# A minibinder on an OmpH family protein, one mutation at a time

The target is an OmpH family outer membrane protein from Bacteroidota, and the binder is a minibinder of 77 residues. Everything said here about structure and binding comes from computer prediction; nothing has been measured.

Target sequence: MKKLSILFLSTFFLFSCNQGKTAFVDSLKLLKDYKETQDIQKKFEKKSDSLKAGFDALSQNFQKDVQDYQSKMAKMSDKVKQETEQNLVGRQQQIQQMQQVEGQRFQQESQASMDSLLSKVKKFVSQYGKDNGYDYIFGSNETQNILYGSEKNDITATILEALNKAYETKK

Starting binder sequence: SAALRRDRRRLARLQEIAQEFARTGRIDPEEAERLIAQLRESGNARIQLQTTFVAGILKMFSSSRELQRAIDRILRR

Predicted starting complex, target first:
Amino acid sequence: MKKLSILFLSTFFLFSCNQGKTAFVDSLKLLKDYKETQDIQKKFEKKSDSLKAGFDALSQNFQKDVQDYQSKMAKMSDKVKQETEQNLVGRQQQIQQMQQVEGQRFQQESQASMDSLLSKVKKFVSQYGKDNGYDYIFGSNETQNILYGSEKNDITATILEALNKAYETKK
Amino acid sequence: SAALRRDRRRLARLQEIAQEFARTGRIDPEEAERLIAQLRESGNARIQLQTTFVAGILKMFSSSRELQRAIDRILRR
């Protein structure tokens, strides 16, 4: 009985050494260096530049019509002046309404892209953890939620390479 | 860190400006431009991406003051 108890205890210690695989990632570095993050930024910069150019053209045309009216108003009847001014005010209001509509649409589209991006990264890291036998993969943030992590447990570069490869393959 | 809390407060204010614009069509582009300039110095990639989105909205107002000044000249406001 004593010899059997000693063998059972030795076997138990061997199994304990192989449990509990953990790692961590620098979530901010991952997001920064992920290619989809960079492509989303470029997409919305290009879209906003296009919208700005369209509104600048509308503004320039409107200002020309205001200047044309100012050059001619001394020869206009009071009725024609009132009608012209009402038309110009209405056009300025229409441009403002278009800016509001496009601004709301841009905000909704950009927020949806951010939410999709963050969800994709989270799902990818979760699946990576499952596929590679991790019990936990912790995401660090700027709140100092990880006070110490050894270099061998930092898998940020490995996850980033796999994440970018998956993105570029489907792109 | 103190820098992260400052940048979060600035981003929250910039987002409030964008929400007020979406609700009312009115914006103070000078305050928004100042906040964007400050937030471009952030080391936080999430804050920088959100700043890019709001900066995109702000670009639509680059001509808004010129439109209002043109109307004010006609109406002598």

How does the starting design sit? It lies along the target's long helices and makes most of its contacts through its third helix. Near the start of that helix, the binder's Leu49 and Phe53 lean on a patch that includes the target's Gln41, Phe44 and Met114. In the middle, Ile57 and Met60 meet Phe106 of the target. Towards the end, Leu67, Ile71, Ile74 and Leu75 cover a greasy stretch with Phe62, Val66, Leu88 and Val89. The first helix adds a few contacts, among them Phe21 against the target's Gln99 and Ala22 with Gln100.

Each mutant below is compared with the running best, which at first is this starting design.

## p.Leu49Arg

If we swap in the p.Leu49Arg variant, does the binder hold onto the target any differently? The binder's Leu49 starts out nestled against the target's Gln41 and Met114.

Yes, it is predicted to lose hold, and by a large margin. The model no longer places the mutant reliably, so there are no new contacts to read. A likely reason is that a long, charged side chain suits this spot poorly where a compact greasy one fits. The running best stays as it is.

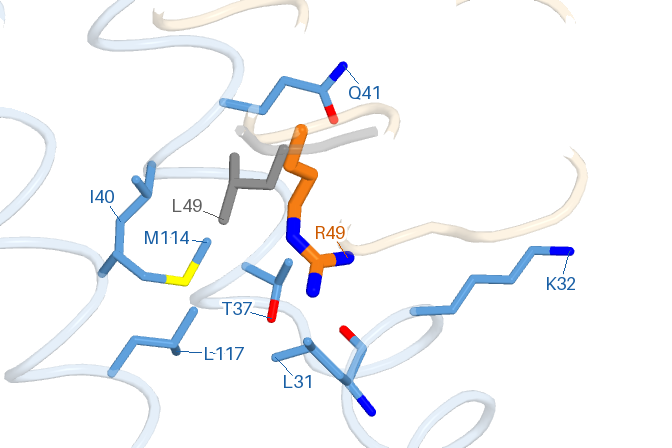
p.Leu49Arg laid onto the earlier design's pose, with the old side chain in gray, the new one in orange and target residues including Gln41 and Met114 in blue. Throughout, dashed lines are the polar contacts of just the one model drawn; some don't hold up in repeat predictions, and the text doesn't count them.

## p.Gly56Arg

What consequence does p.Gly56Arg have for the binding of the binder to the target? Glycine has no side chain, and the binder's Gly56 makes only marginal contact with the target's Ser48 and Phe106.

Binding is predicted to become stronger, and the mutation is carried forward. Arg56 now rests against the target's Glu45 and Phe106, where its positive charge probably suits the glutamate. The whole pose shifts too: the binder's Arg46 forms a salt bridge with Asp115 and Gln50 a hydrogen bond with Gln111, while Thr52 gives up its packing on Gln41 and Glu45. The gain may therefore not belong to Arg56's own contacts alone.

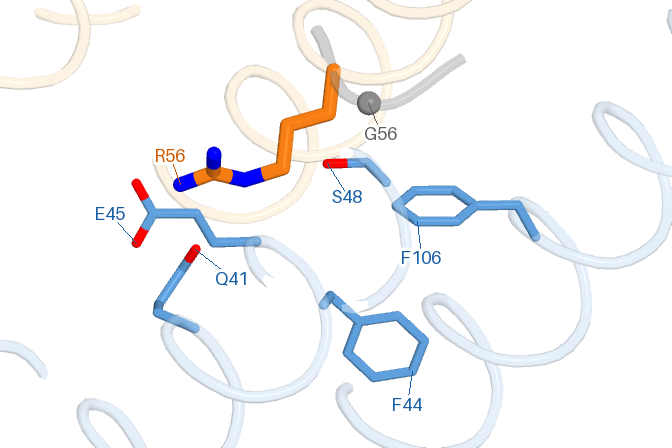
p.Gly56Arg beside the target's Gln41, Phe44, Glu45, Ser48 and Phe106.

## p.Ala22Pro/p.Ile57Lys/p.Arg65Ile

Does p.Ala22Pro/p.Ile57Lys/p.Arg65Ile leave binding unchanged? In the running best, the binder's Ala22 touches the target's Gln100 and bonds to it through its backbone. Ile57 lies on Phe106 and Gln107, and Arg65 has no lasting contact.

Yes, it is predicted to be about the same, so the three mutations are not kept. Pro22 loses the backbone hydrogen bond but still touches Gln99 and Gln100. Lys57 reaches Gly103 and Phe106 and hydrogen-bonds to Gln107, and Ile65 touches nothing. Gains and losses may cancel, but the set cannot say which mutation does what.

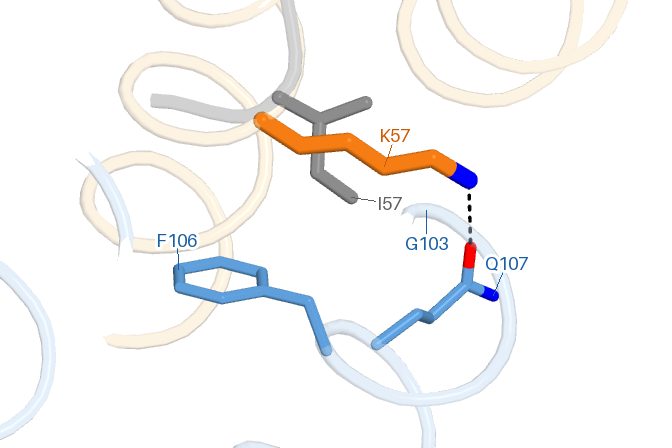
p.Ile57Lys beside the target's Gly103, Phe106 and Gln107.

## p.Arg56Lys

If we swap in the p.Arg56Lys variant, does the binder grip the target any differently? The binder's Arg56 lies against the target's Glu45 and Phe106.

Not really; the prediction is about the same, and Arg56 stays. Lys56 forms a salt bridge with Glu45, hydrogen-bonds to Gln41 and touches Phe44 and Phe106. Both side chains are long and positively charged, which probably explains why either serves next to a glutamate.

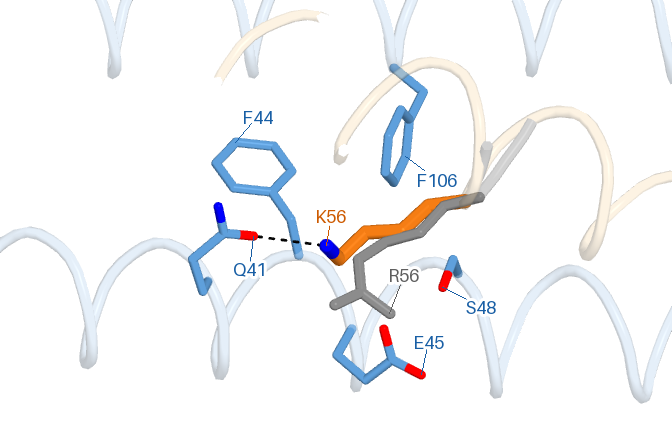
p.Arg56Lys beside the target's Gln41, Phe44, Glu45, Ser48 and Phe106.

## p.Phe21Leu/p.Ile57Lys/p.Phe61Leu

What consequence does p.Phe21Leu/p.Ile57Lys/p.Phe61Leu have for binding? In the running best, the binder's Phe21 no longer has a stable contact. Ile57 covers the target's Phe106 and Gln107, and Phe61 lies on Phe55, Gln99 and Gly103.

Binding is predicted to become stronger, and all three mutations are carried forward. Lys57 again sits by Gly103 and Phe106 and hydrogen-bonds to Gln107. Leu61 keeps Phe55 and Gln99 but leaves Gly103, and Leu21 touches nothing. Lys57 adds a polar partner for a glutamine, yet the three arrive together, so none can take the credit.

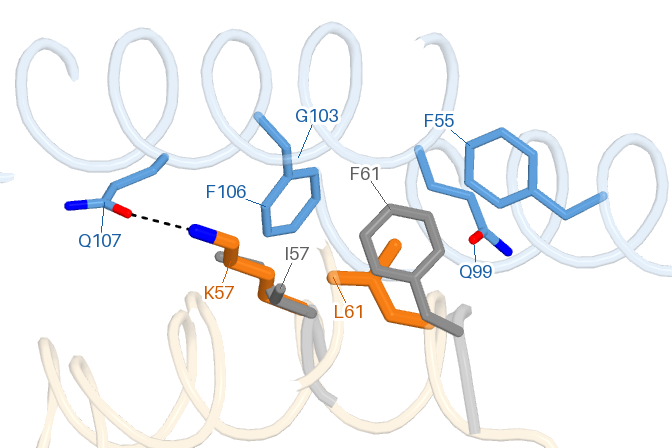
p.Ile57Lys and p.Phe61Leu beside the target's Phe55, Gln99, Gly103, Phe106 and Gln107.

## p.Arg69Glu

Does p.Arg69Glu leave binding unchanged? The binder's Arg69 has no lasting contact with the target.

Yes, the predicted binding is about the same, and the mutation is not kept. Glu69 touches nothing either; the only change is that the binder's Phe53 picks up Met114. Reversing a charge probably matters little this far from the target.

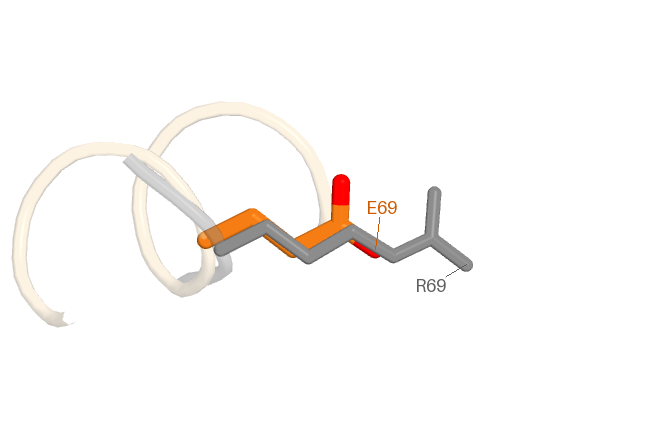
p.Arg69Glu, with no target residue close enough to be drawn.

## p.Arg8Ala

If we swap in the p.Arg8Ala variant, does the binder hold on any differently? Arg8, on the binder's first helix, has no stable contact with the target.

Not really; it is predicted to bind about as before, and Arg8 stays. Ala8 is equally free of contacts, and the binder's Ala45 loses its touch on Leu31. Position 8 appears to lie outside the interface.

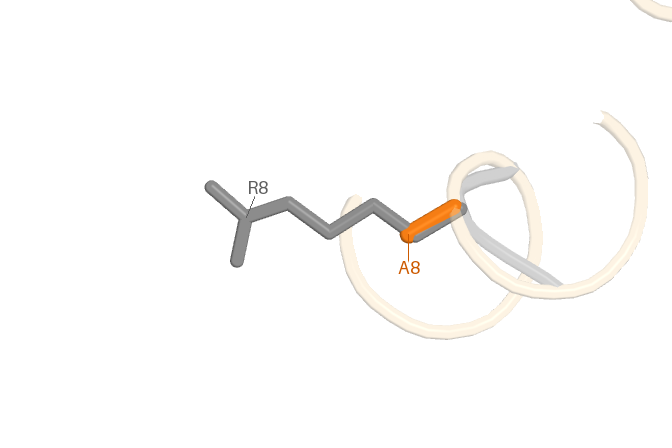
p.Arg8Ala, with no target residue close enough to be drawn.

## p.Arg65Ile

What consequence does p.Arg65Ile have, on its own, for the binding of the binder to the target? The binder's Arg65 has no lasting contact.

Binding is predicted to become stronger, and Ile65 joins the running best. Yet Ile65 touches nothing itself. The changes lie elsewhere: Arg23 gains a backbone hydrogen bond to the target's Gln96, Ser62 bonds to Lys52, and Ser63 bonds to the backbone of Phe55, while Met60 lets go of Lys52 and Phe55. How position 65 would cause this, the contacts do not show.

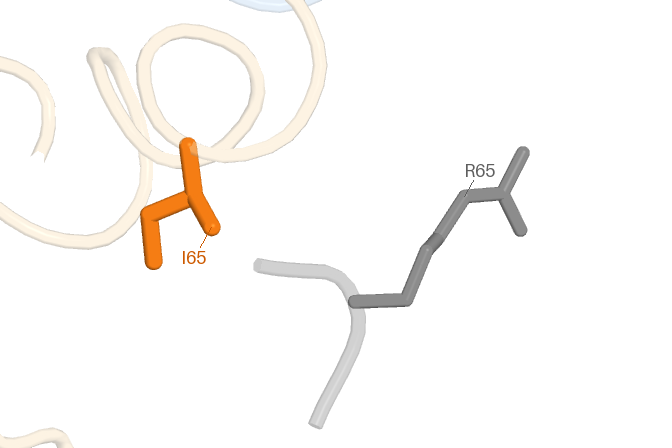
p.Arg65Ile, with the old binder laid onto the new pose and no target residue close enough to be drawn.

## p.Met60Tyr

Does p.Met60Tyr leave binding unchanged? The binder's Met60 sits among the target's Ser48, Leu51 and Phe106.

No, binding is predicted to go down, and Met60 stays. This happens although Tyr60 makes more contacts, adding Lys52, Phe55 and hydrogen bonds to the backbone of Glu102 and Gly103. Around it, Arg56 loses its salt bridge with Glu45 and Leu61 its contact with Phe55. The bulkier, more rigid ring may cost its neighbours more than it gains.

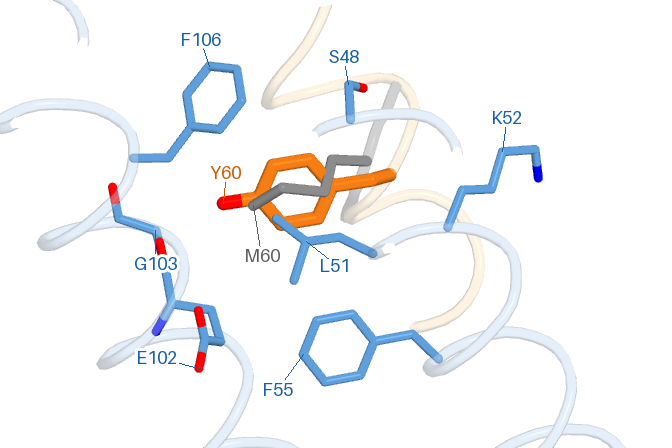
p.Met60Tyr beside target residues including Ser48, Leu51, Phe55, Glu102, Gly103 and Phe106.

## p.Arg73Ala

If we swap in the p.Arg73Ala variant, does the binder's hold change? The binder's Arg73 only grazes the target's Val66 and Gln70.

Not really; the prediction is about the same, and the mutation is not kept. Ala73 still grazes Gln70. So little contact is at stake that trimming the side chain probably costs almost nothing.

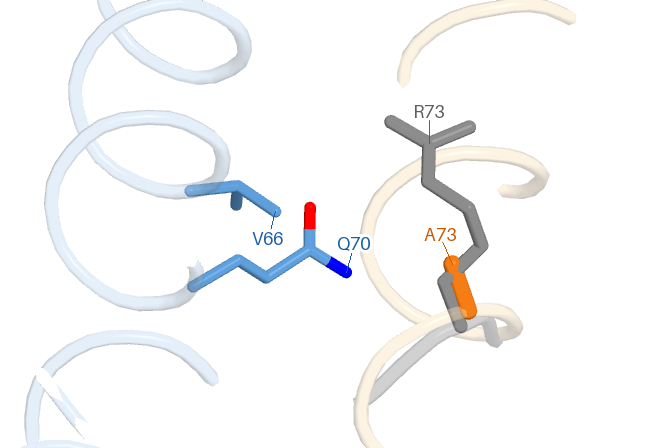
p.Arg73Ala beside the target's Val66 and Gln70.

## p.Ile71Ala

What consequence does p.Ile71Ala have for binding? The binder's Ile71 is buried against the target's Phe62, Leu88, Val89 and Gln92.

None that stands out: predicted binding is about the same, and Ile71 stays. The smaller Ala71 keeps Phe62 and Gln92 but no longer reaches Leu88 or Val89. Other greasy residues nearby, such as Ile74 and Leu75, may cover enough of this patch to make up for it.

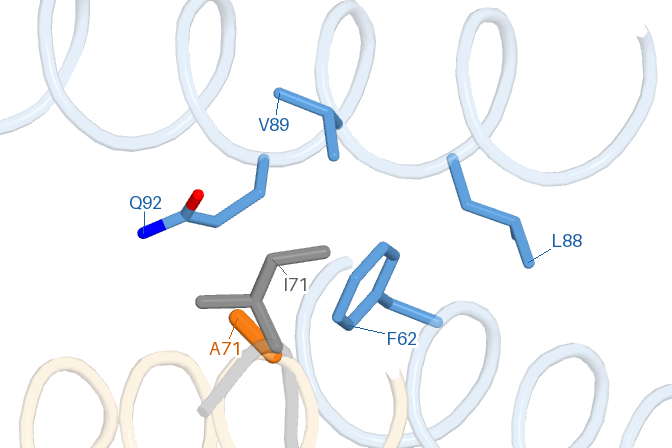
p.Ile71Ala beside the target's Phe62, Leu88, Val89 and Gln92.

## p.Arg23Glu

Does p.Arg23Glu leave binding unchanged? The binder's Arg23 meets the target's Gln96 through a backbone hydrogen bond.

Yes, it is predicted to be about the same, and Arg23 stays. Glu23 keeps that bond, while Ala45 loses Ser27. Because the backbone makes the contact, the side chain's charge probably counts for little.

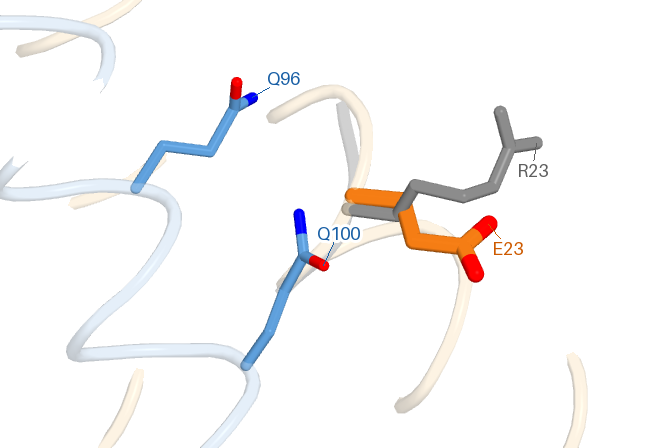
p.Arg23Glu beside the target's Gln96 and Gln100.

## p.Arg73Leu

If we swap in the p.Arg73Leu variant, does the binder hold on any differently? As before, the binder's Arg73 only skims the target's Val66 and Gln70.

Not really; predicted binding is about the same, and Arg73 remains. Leu73 skims Gln70 alone. A greasy side chain seems to find no more to hold here than the small alanine did.

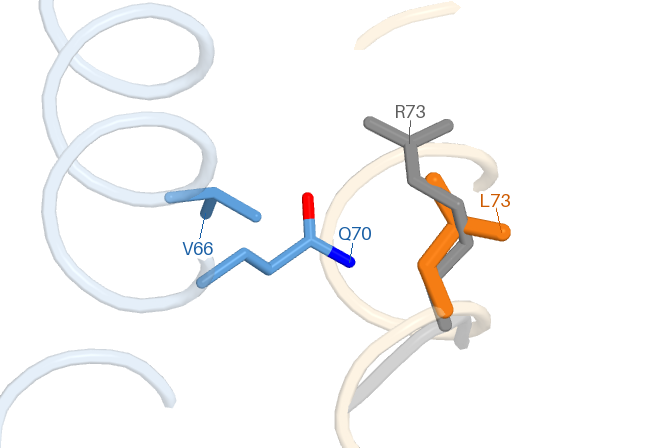
p.Arg73Leu beside the target's Val66 and Gln70.

## p.Ala45Gln

What consequence does p.Ala45Gln have for the binding of the binder to the target? The binder's Ala45 rests on the target's Ser27, Leu28 and Leu31.

None to speak of: the predicted binding is about the same, and Ala45 stays. Gln45 keeps only Leu31. The lost contacts are those of a very small side chain, which may be why they weigh so little.

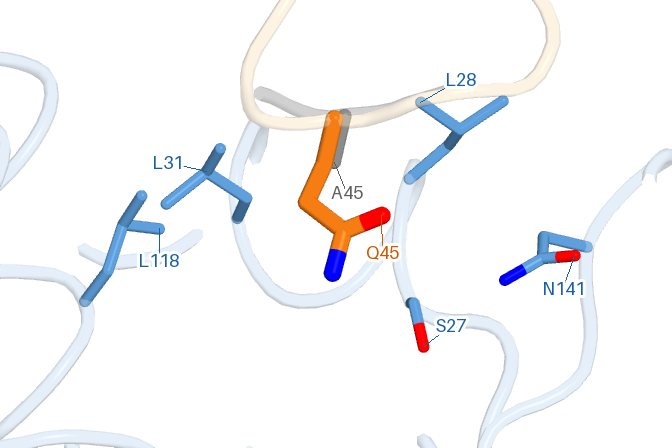
p.Ala45Gln beside the target's Ser27, Leu28, Leu31, Leu118 and Asn141.

## p.Arg23Lys

Does p.Arg23Lys leave binding unchanged? The binder's Arg23 still relies on its backbone hydrogen bond to the target's Gln96.

Yes, the prediction is about the same, and the mutation is not kept. Lys23 holds that bond and also touches Gln100, while Ala45 loses Ser27. The positive charge is preserved, and the backbone contact again survives the change of side chain.

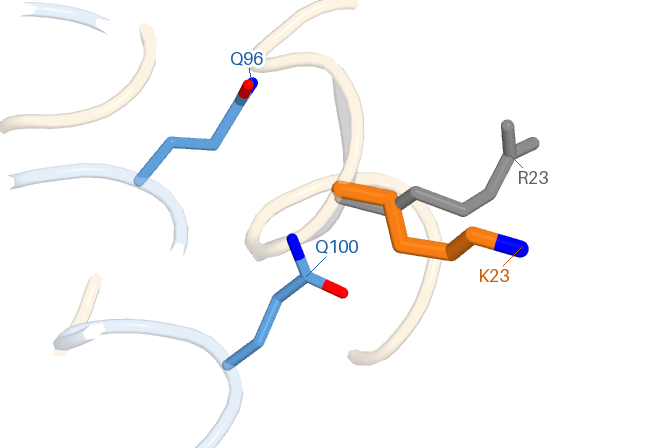
p.Arg23Lys beside the target's Gln96 and Gln100.

## p.Arg23Thr/p.Lys57Phe/p.Leu61Lys

If we swap in the p.Arg23Thr/p.Lys57Phe/p.Leu61Lys variant, does the binder hold on any differently? The binder's Arg23 bonds to the target's Gln96 through its backbone. Lys57 touches Gly103 and Phe106 and hydrogen-bonds to Gln107, and Leu61 covers Phe55 and Gln99.

Yes, it is predicted to lose hold, and none of the three is kept. Thr23 loses its contact, Phe57 stays on Gly103, Phe106 and Gln107 without the hydrogen bond, and Lys61 only brushes its surroundings. A charged lysine may be a poor stand-in for leucine beside Phe55, but the mutant does not separate the three effects.

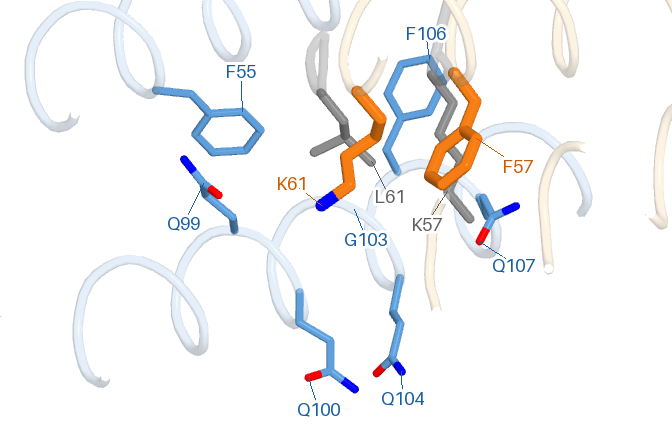
p.Lys57Phe and p.Leu61Lys beside target residues including Phe55, Gln99, Gly103, Phe106 and Gln107.

## p.Lys57Leu

What consequence does p.Lys57Leu have for binding? The binder's Lys57 touches the target's Gly103 and Phe106 and hydrogen-bonds to Gln107.

None of note; predicted binding is about the same, and Lys57 stays. Leu57 keeps Gly103 and Phe106 but gives up the hydrogen bond, and Leu61 loses Phe55. Greasy contact with Phe106 may make up for the missing polar one.

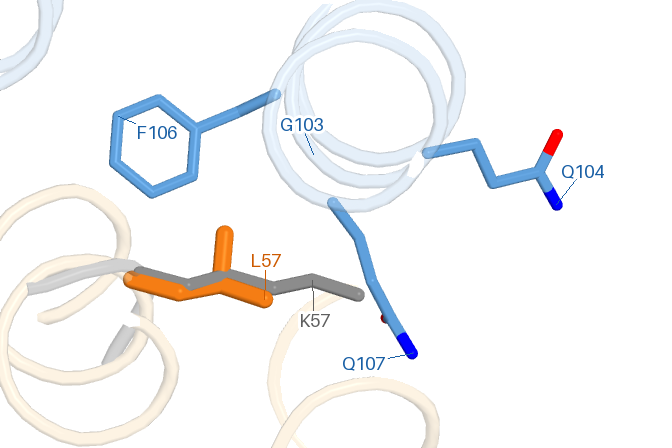
p.Lys57Leu beside the target's Gly103, Gln104, Phe106 and Gln107.

## The final design

Which design comes out best? It is the one that carries p.Phe21Leu, p.Gly56Arg, p.Ile57Lys, p.Phe61Leu and p.Arg65Ile, and it is predicted to bind far better than the starting design.

Final binder sequence: SAALRRDRRRLARLQEIAQELARTGRIDPEEAERLIAQLRESGNARIQLQTTFVARKLKMLSSSIELQRAIDRILRR

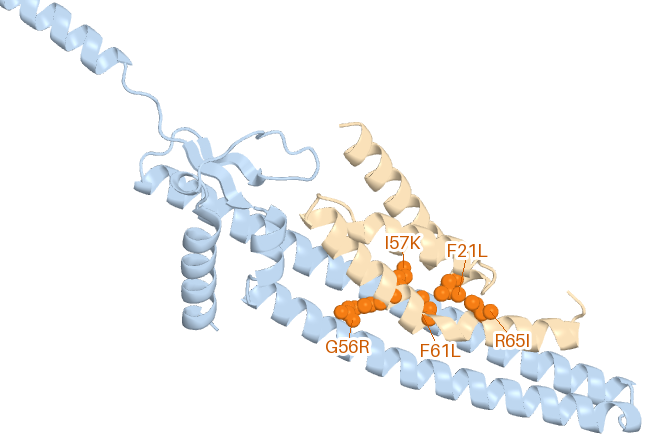
The whole final complex, with the target in pale blue, the binder in pale orange and the side chains that differ from the start as orange spheres.

## What this target wants from a binder

Which positions carry the interface? Mostly those on the binder's third helix. The predictions favor a compact greasy residue at 49, by the target's Gln41 and Met114, and strongly disfavor arginine there. At 56 they favor a long, positively charged side chain near Glu45, with arginine and lysine about equal. At 60, flexible methionine is preferred to tyrosine, even though tyrosine makes more contacts.

Where is there more freedom? Position 57 accepts lysine or leucine beside Phe106. Leucine works at 61, while lysine there is suspect, having been tried only alongside other changes. At 71, alanine does about as well as isoleucine, so no single residue seems to carry the greasy patch around Leu88 and Val89. Position 45 tolerates glutamine, and position 23 tolerates glutamate or lysine while its backbone bond to Gln96 holds. Positions 8, 69 and 73 seem to matter little.

What remains open? Isoleucine at 65 is favored on its own, for reasons the contacts do not reveal, and the shares of the mutations at 21, 57 and 61 in their joint gain are unknown. The predictions favor avoiding charge in the greasy spot at 49 and extra bulk at 60, and they warn against judging a mutation by its number of contacts alone.